Client: The site is an exposed strand edge where greasy side chains lie among arginines, so a binder faces backbone hydrogen bonding, nonpolar surface and charge together. The target is the ubiquinol-cytochrome c reductase iron-sulfur subunit from Azospira restricta.

Target sequence: MASRQARTIAWQGRPVWILRRSDAELAALAADDGRVADPASLQSVQAPYARNPYRSLRPELFVAIGLCTHQGCVPARSGGHLLCSCHTAKYDLAGRVFSGGPAPRNLTIPAYRLADESRLVIGEDA

Starting minibinder, 66 residues: QPPLYIFSDGKVFVIQDGKLTELKFEVKKNSKGRPVIVADDVQFDYEAYIAFKNNKLVVFLPKDEQ

Co-folded model of the target and the binder:
């Protein structure tokens, strides 16, 4: 893995997006509520504990399946957002899809658990 | 900013200062004779080794004593 792919790690044949978010990036999410199609993730797929404004168990650590919900291209970090260039779908840094594009749902948040307050263990069997 | 260590698909990575780097690692035995992963002079515990062997994706959190 080259360092230029620091946001995506391959796991079991799928790209997994891992992002450490700053306080400024976290604060900016609320400003996007009016611009995203599913701000509360009511029509999207995530574990129940990730149905919150940050879509994560720990706000500073974001984990998502790095597959655009339109047709499965891998979004990349672009400016303060994630951009899928295949058909121009845009997501905020919680993986919430902006209105007006082709993707129907927010990025999928995989099931994971916090072990001993020191580890996030990601696995679909959780 | 402290490093984030990651296990994925039989590999060990670190994220530090916005950079993702793959690390070399060894399997060593701890004081109880159980296998553990050692990378970047960090020894992970036996339960982390089990997750590693089961191809779990593990993100090790920095301490949050702030």
């Amino acid at each position: 893995m080259a360092s230029r792919q620091a946001r995506t790690i391959a796991w079991q044949g799928r790209p997994v997006w891992i992002l450490r978010r700053s306080d400024a990036e976290l604060a900016a999410l609320a400003a996007d509520d009016g611009r995203v199609a599913d701000p509360a993730s009511l029509q999207s797929v995530q574990a129940p504990y990730a149905r919150n404004p940050y879509r994560s168990l720990r706000p500073e650590l974001f984990v998502a399946i790095g597959l655009c919900t339109h047709q499965g291209c891998v979004p990349a970090r672009s400016g303060g957002h994630l951009l899928c260039s295949c058909h121009t779908a845009k997501y905020d840094l919680a993986g919430r899809v902006f209105s007006g594009g082709p993707a129907p749902r927010n990025l999928t948040i995989p099931a994971y658990r916090l072990a001993d307050e020191s580890r996030l263990v990601i696995g679909e069997d959780a | 900013q402290p490093p984030l260590y990651i296990f994925s698909d039989g590999k060990v990575f670190v994220i530090q200062d916005g950079k993702l780097t793959e690390l070399k690692f060894e399997v060593k035995k701890n004081s109880k004779g159980r296998p553990v992963i050692v990378a970047d002079d960090v020894q992970f515990d036996y339960e982390a080794y089990i997750a590693f062997k089961n191809n779990k994706l593990v993100v090790f959190l920095p301490k949050d004593e702030q």

Consultant: Every structure and binding effect here is computed, not measured. Initially, binder L57, V59 and L61 pair backbone to backbone with target I122, L120 and S118. Binder S8, D9 and N55 meet target A10 to Q12, while binder D45 and E47 form salt bridges with target R119.

Client: Does L4->I with F13->V raise, lower or preserve binding?

Consultant: It raises predicted binding, so both changes stay. In the binder's first strand, L4 rests on target R20, whereas I4 only grazes target R7. In its second, V13 loses F13's faint contact with target I9. The pose shifts, bringing binder K56 to target G123 and binder V59 against target L120. That repositioning may explain the gain.

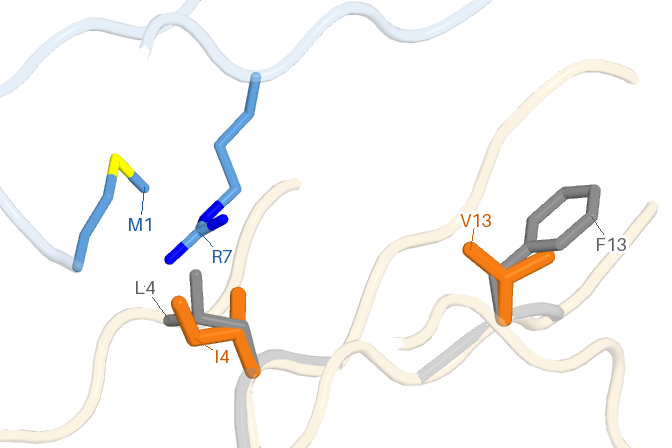
L4->I and F13->V near target M1 and R7, with the old binder overlaid on the new pose, old side chains gray, new ones orange and target residues blue. Dashes in these pictures mark polar contacts in a single prediction; only those that persist from model to model count as bonds in the text.

Client: Tighter or looser after Q1->S, N54->K and L57->A?

Consultant: Much looser, by prediction. Binder positions 1 and 54 have no stable target contact before or after. On the pairing strand, A57 keeps its backbone bond but no longer reaches target V16, and binder N55 and K56 lose hydrogen bonds to target Q12 and G123. That loop may be unsettled, though no single change can be blamed.

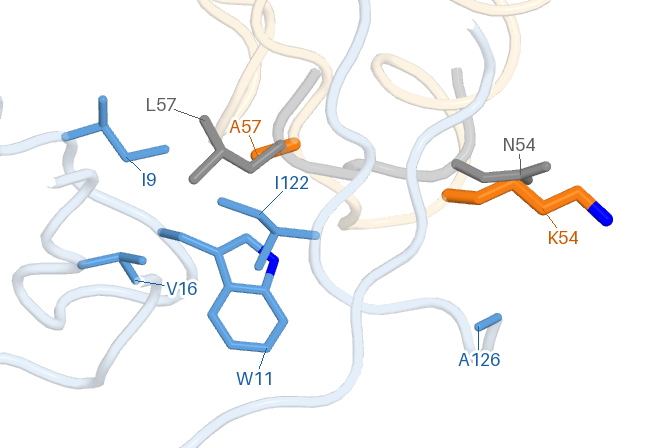
L57->A and N54->K, with target W11, V16 and I122.

Client: Summarise the binding consequence of N55->G, K56->A and L57->A.

Consultant: Enhanced predicted binding, and all three carry forward. G55 keeps a backbone bond to target W11, A56 retains only target E124, and A57 still touches target W11 and pairs with target I122. Binder D9 gains a bond to the backbone of target G13. Trimming these neighbours together may let the loop and strand settle better despite less packing.

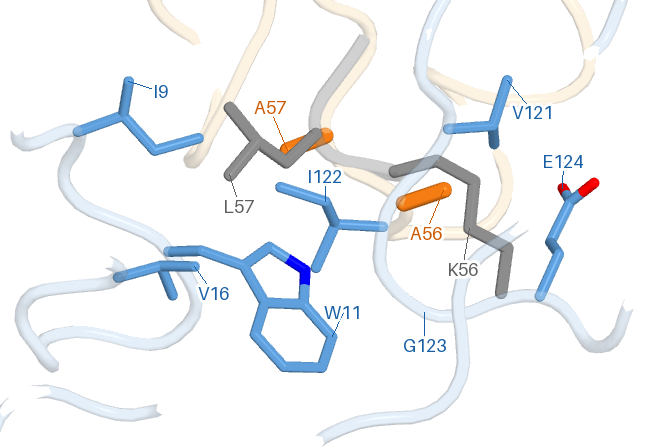
L57->A and K56->A, with target W11, V16, I122 and E124.

Client: For my report, what is the expected effect of A57->Y, F60->E and E65->W?

Consultant: They are expected to diminish binding greatly, with no reliable placement of the binder. In the best design so far, binder F60 lies against target R119, and binder E65, in the tail, forms a salt bridge with target R7. Tryptophan cannot supply that charge, and tyrosine may crowd target W11.

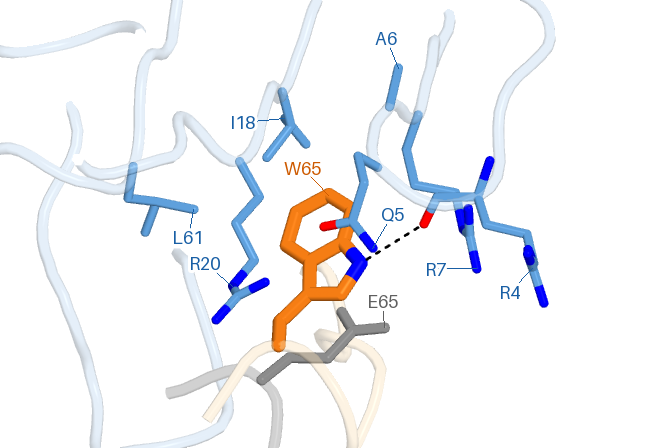
E65->W, with target R4, R7 and R20.

Client: Would I6->V with L61->I bind better or worse than the best design so far?

Consultant: Worse, in the prediction. Binder V6 touches target I9 as I6 does, and binder I61 keeps the backbone bond to target S118. The contacts don't explain the decline.

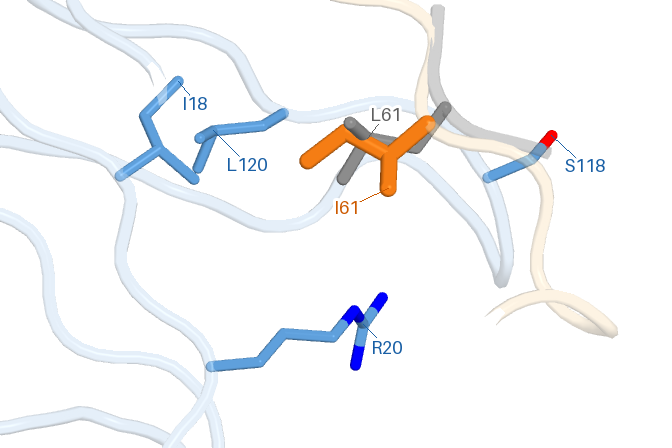
L61->I, with target I18, R20, S118 and L120.

Client: Does A51->V with E65->R raise, lower or preserve binding?

Consultant: It lowers predicted binding sharply and leaves the docking uncertain. A51, in the binder's helix, only skims target V121 and E124. Arginine at binder position 65 would replace attraction to target R7 with repulsion, a plausible cause, although valine's extra bulk may contribute.

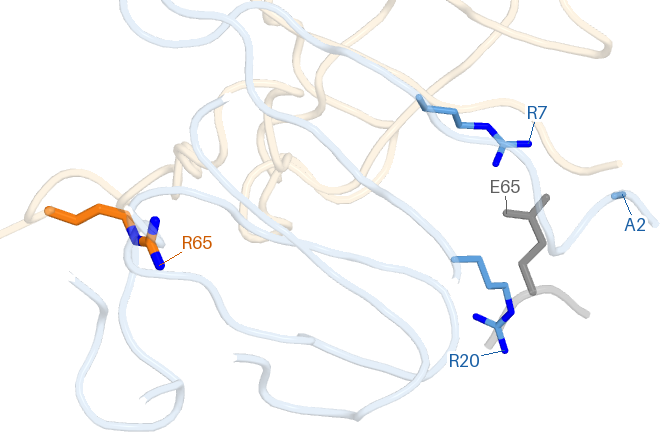
E65->R overlaid on the earlier design's pose, with target A2, R7 and R20.

Client: Tighter or looser after D9->E and V59->S?

Consultant: Far looser is the prediction, and the new contacts can't be trusted. Binder D9 reaches from a loop to the backbone of target W11, Q12 and G13, an arrangement that the longer glutamate may not fit. Binder V59 sits on target I18, a nonpolar partner probably ill suited to serine.

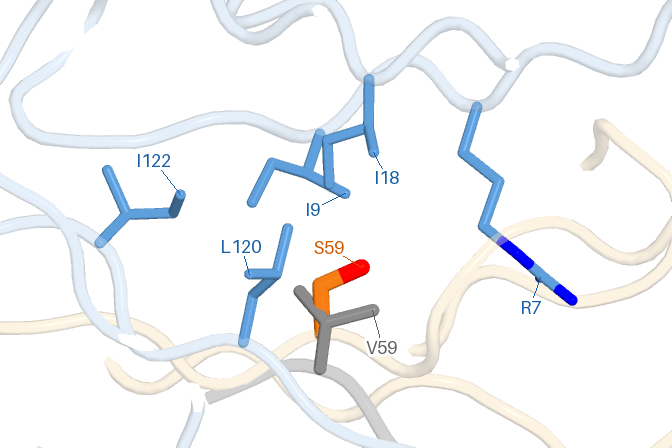
V59->S, with target I9, I18 and L120.

Client: Summarise the consequence of K53->P, V59->S and E65->L.

Consultant: Greatly reduced predicted binding, without a dependable pose. Binder K53 has no lasting target contact, but proline could distort its helix. Serine again removes nonpolar bulk beside target I18, and leucine cannot form the salt bridge to target R7. This step doesn't separate those effects.

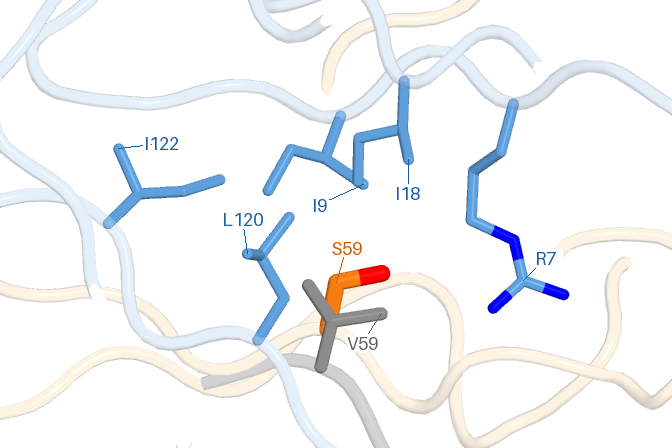
V59->S, with target R7, I18 and I122.

Client: Briefly, what is the expected effect of S8->T and F60->N?

Consultant: They are expected to diminish binding. In the binder's first strand, T8 preserves the hydrogen bond to the backbone of target A10. Binder N60 only brushes target S118 and R119, whereas F60 lies against that arginine. Losing the broad aromatic face seems the likelier cause, even though binder I15 gains contact with target R7.

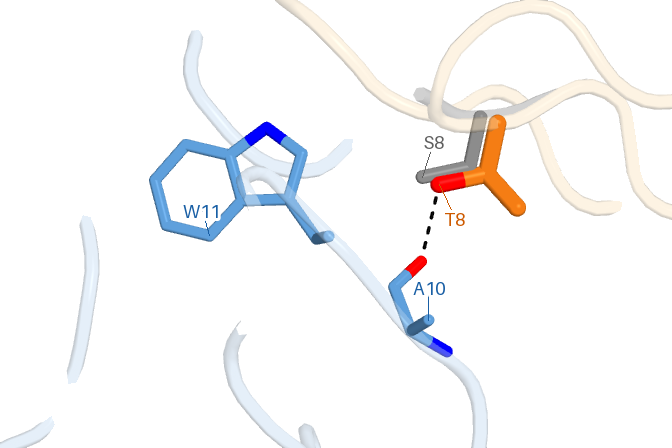
S8->T, with target A10 and W11.

Client: Would A56->K with A57->I bind better or worse?

Consultant: Far worse, as modelled, with no credible docking. The two alanines touch target E124 and W11, respectively. Lysine might seem a good partner for that glutamate, but both changes return bulk to this stretch, which may fit best when small throughout.

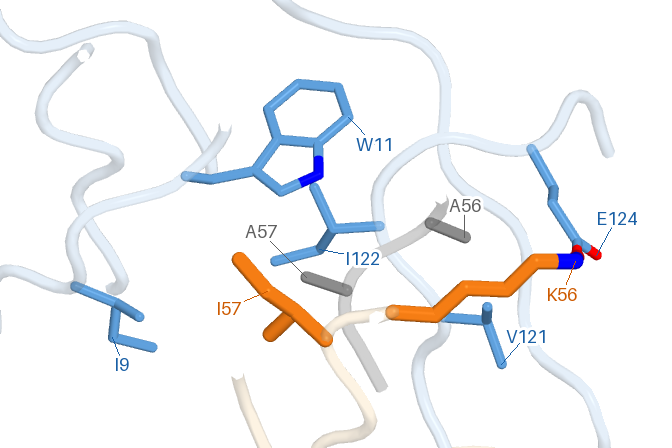
A57->I and A56->K, with target W11, I122 and E124.

Client: Do A48->N and Q66->L raise, lower or preserve binding?

Consultant: They lower computed binding steeply, and the pose is unresolved. Binder A48, in the helix, lightly touches target R119. The binder's terminal Q66 hydrogen bonds to target R58 and rests against target E117 and S118. Leucine may suit that polar patch poorly, or asparagine may disturb the helix.

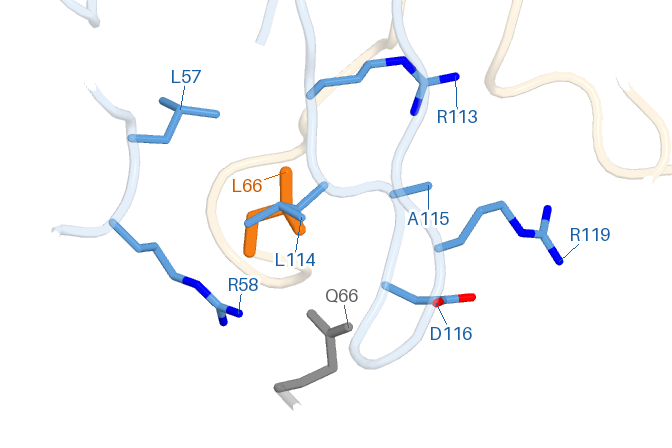
Q66->L overlaid on the earlier design's pose, with target R58, D116 and R119.

Client: Tighter or looser after G55->L, L61->Y and E65->D?

Consultant: Predicted to be much looser, with no trustworthy placement. The original binder residues make backbone hydrogen bonds to target W11, S118 and R20, respectively. Leucine may resist a loop shape that glycine allows, tyrosine adds bulk, and the shorter aspartate may struggle to reach target R7.

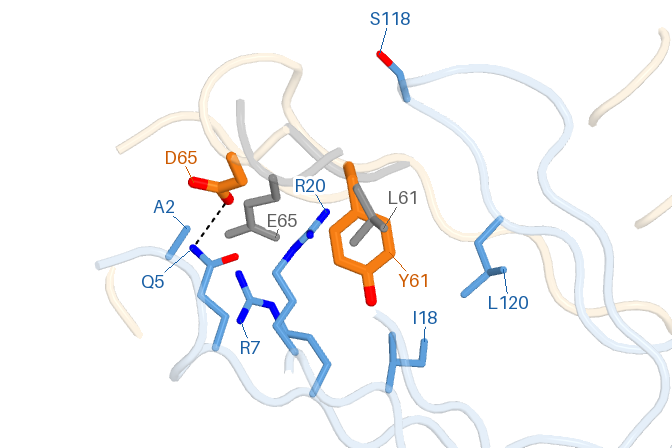
L61->Y and E65->D, with target R7, R20 and S118.

Client: Summarise the consequence of Q1->S, V13->F and N54->K.

Consultant: Enhanced predicted binding, making this the best design so far. Binder positions 1 and 13 have no persistent target contact either way, while K54, in the helix, now just reaches target E124, perhaps adding weak attraction. Binder I15 gains target R7, and binder D9 loses its bond to target G13. These contacts explain little. Q1->S and N54->K also appear in the much poorer second step, so the surrounding sequence seems to matter.

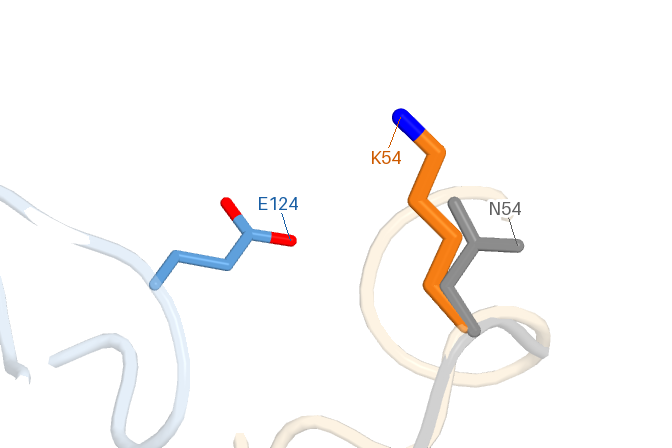
N54->K, with target E124.

Client: What effect is expected from E47->R and G55->D?

Consultant: Greatly diminished binding is expected, and the complex is too uncertain to read. Binder E47 sits on the helix just within reach of target R119, where arginine would bring like charges together. Aspartate may also strain the glycine loop that bonds to target W11.

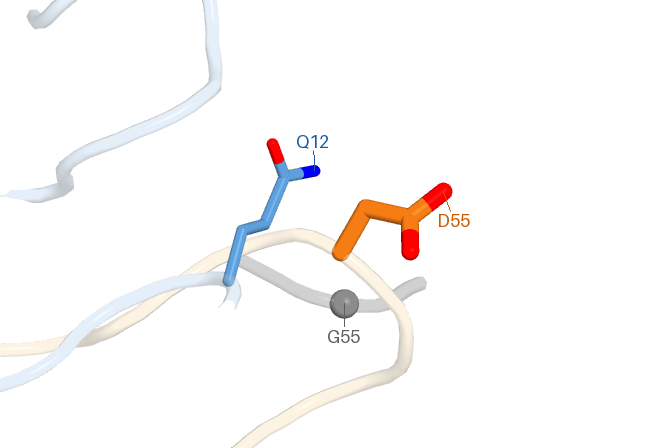
G55->D, with target Q12.

Client: Would I4->E, D9->V and A57->K bind better or worse?

Consultant: Far worse, by prediction, with no convincing pose. Binder I4 now leans on target R7, where glutamate could in principle pair. However, valine lacks D9's means of bonding to the backbone of target Q12, and lysine would put a long, charged chain beside nonpolar target W11 and I122. Either could outweigh any benefit.

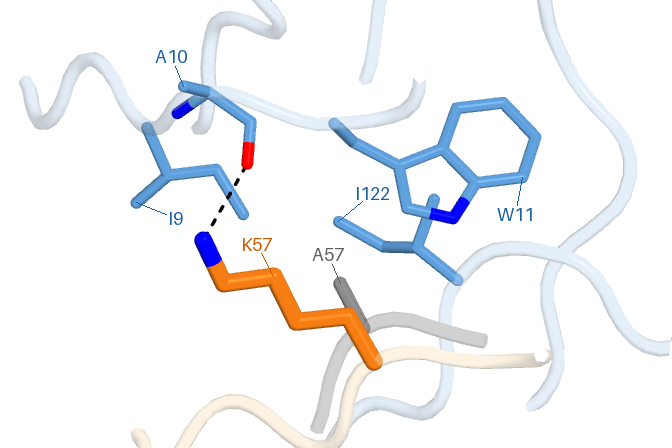
A57->K, with target I9, W11 and I122.

Client: Does I15->Y with G55->V raise, lower or preserve binding?

Consultant: It lowers modelled binding severely, leaving the new contacts unknown. I15, in the binder's second strand, fits against target A2 and R7, where tyrosine may be too large. Branched valine may hinder the backbone bond that binder G55 makes to target W11.

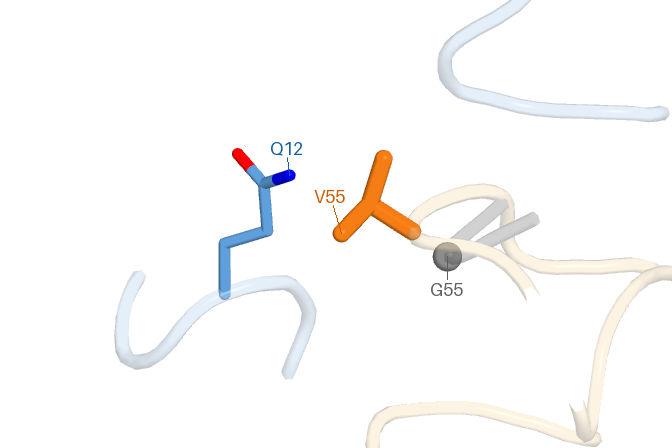
G55->V, with target Q12.

Client: Which design is best overall?

Consultant: The one from the thirteenth step, carrying Q1->S, L4->I, N54->K, N55->G, K56->A and L57->A, with F13 restored. It is predicted to bind far better than the start, and its interface is modelled with confidence.

Final sequence: SPPIYIFSDGKVFVIQDGKLTELKFEVKKNSKGRPVIVADDVQFDYEAYIAFKKGAAVVFLPKDEQ

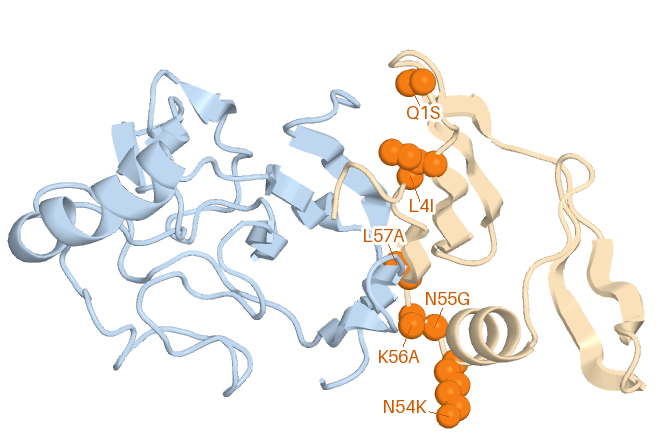
The whole final complex, with the target pale blue, the binder pale orange and side chains that differ from the start as orange spheres.

Client: What does this target want from a binder?

Consultant: The predictions favor a strand whose positions 57, 59 and 61 pair with the backbone of target I122, L120 and S118, entered through a compact G55, A56 and A57. They favor nonpolar binder V59 against target I18 and L120, and aromatic binder F60 against target R119, which binder V58 and acidic D45 also engage.

Around that strand, they favor binder isoleucines 4, 6 and 15 against target R7 and I9, short polar binder S8 and D9 for the backbone of target A10 and Q12, and a binder tail whose E65 pairs with target R7.

Because the changes come in groups, the warnings are inferences. The predictions disfavor replacing binder G55, returning bulk to positions 56 and 57, making 59 or 60 polar, and altering the length or charge of D9 or E65.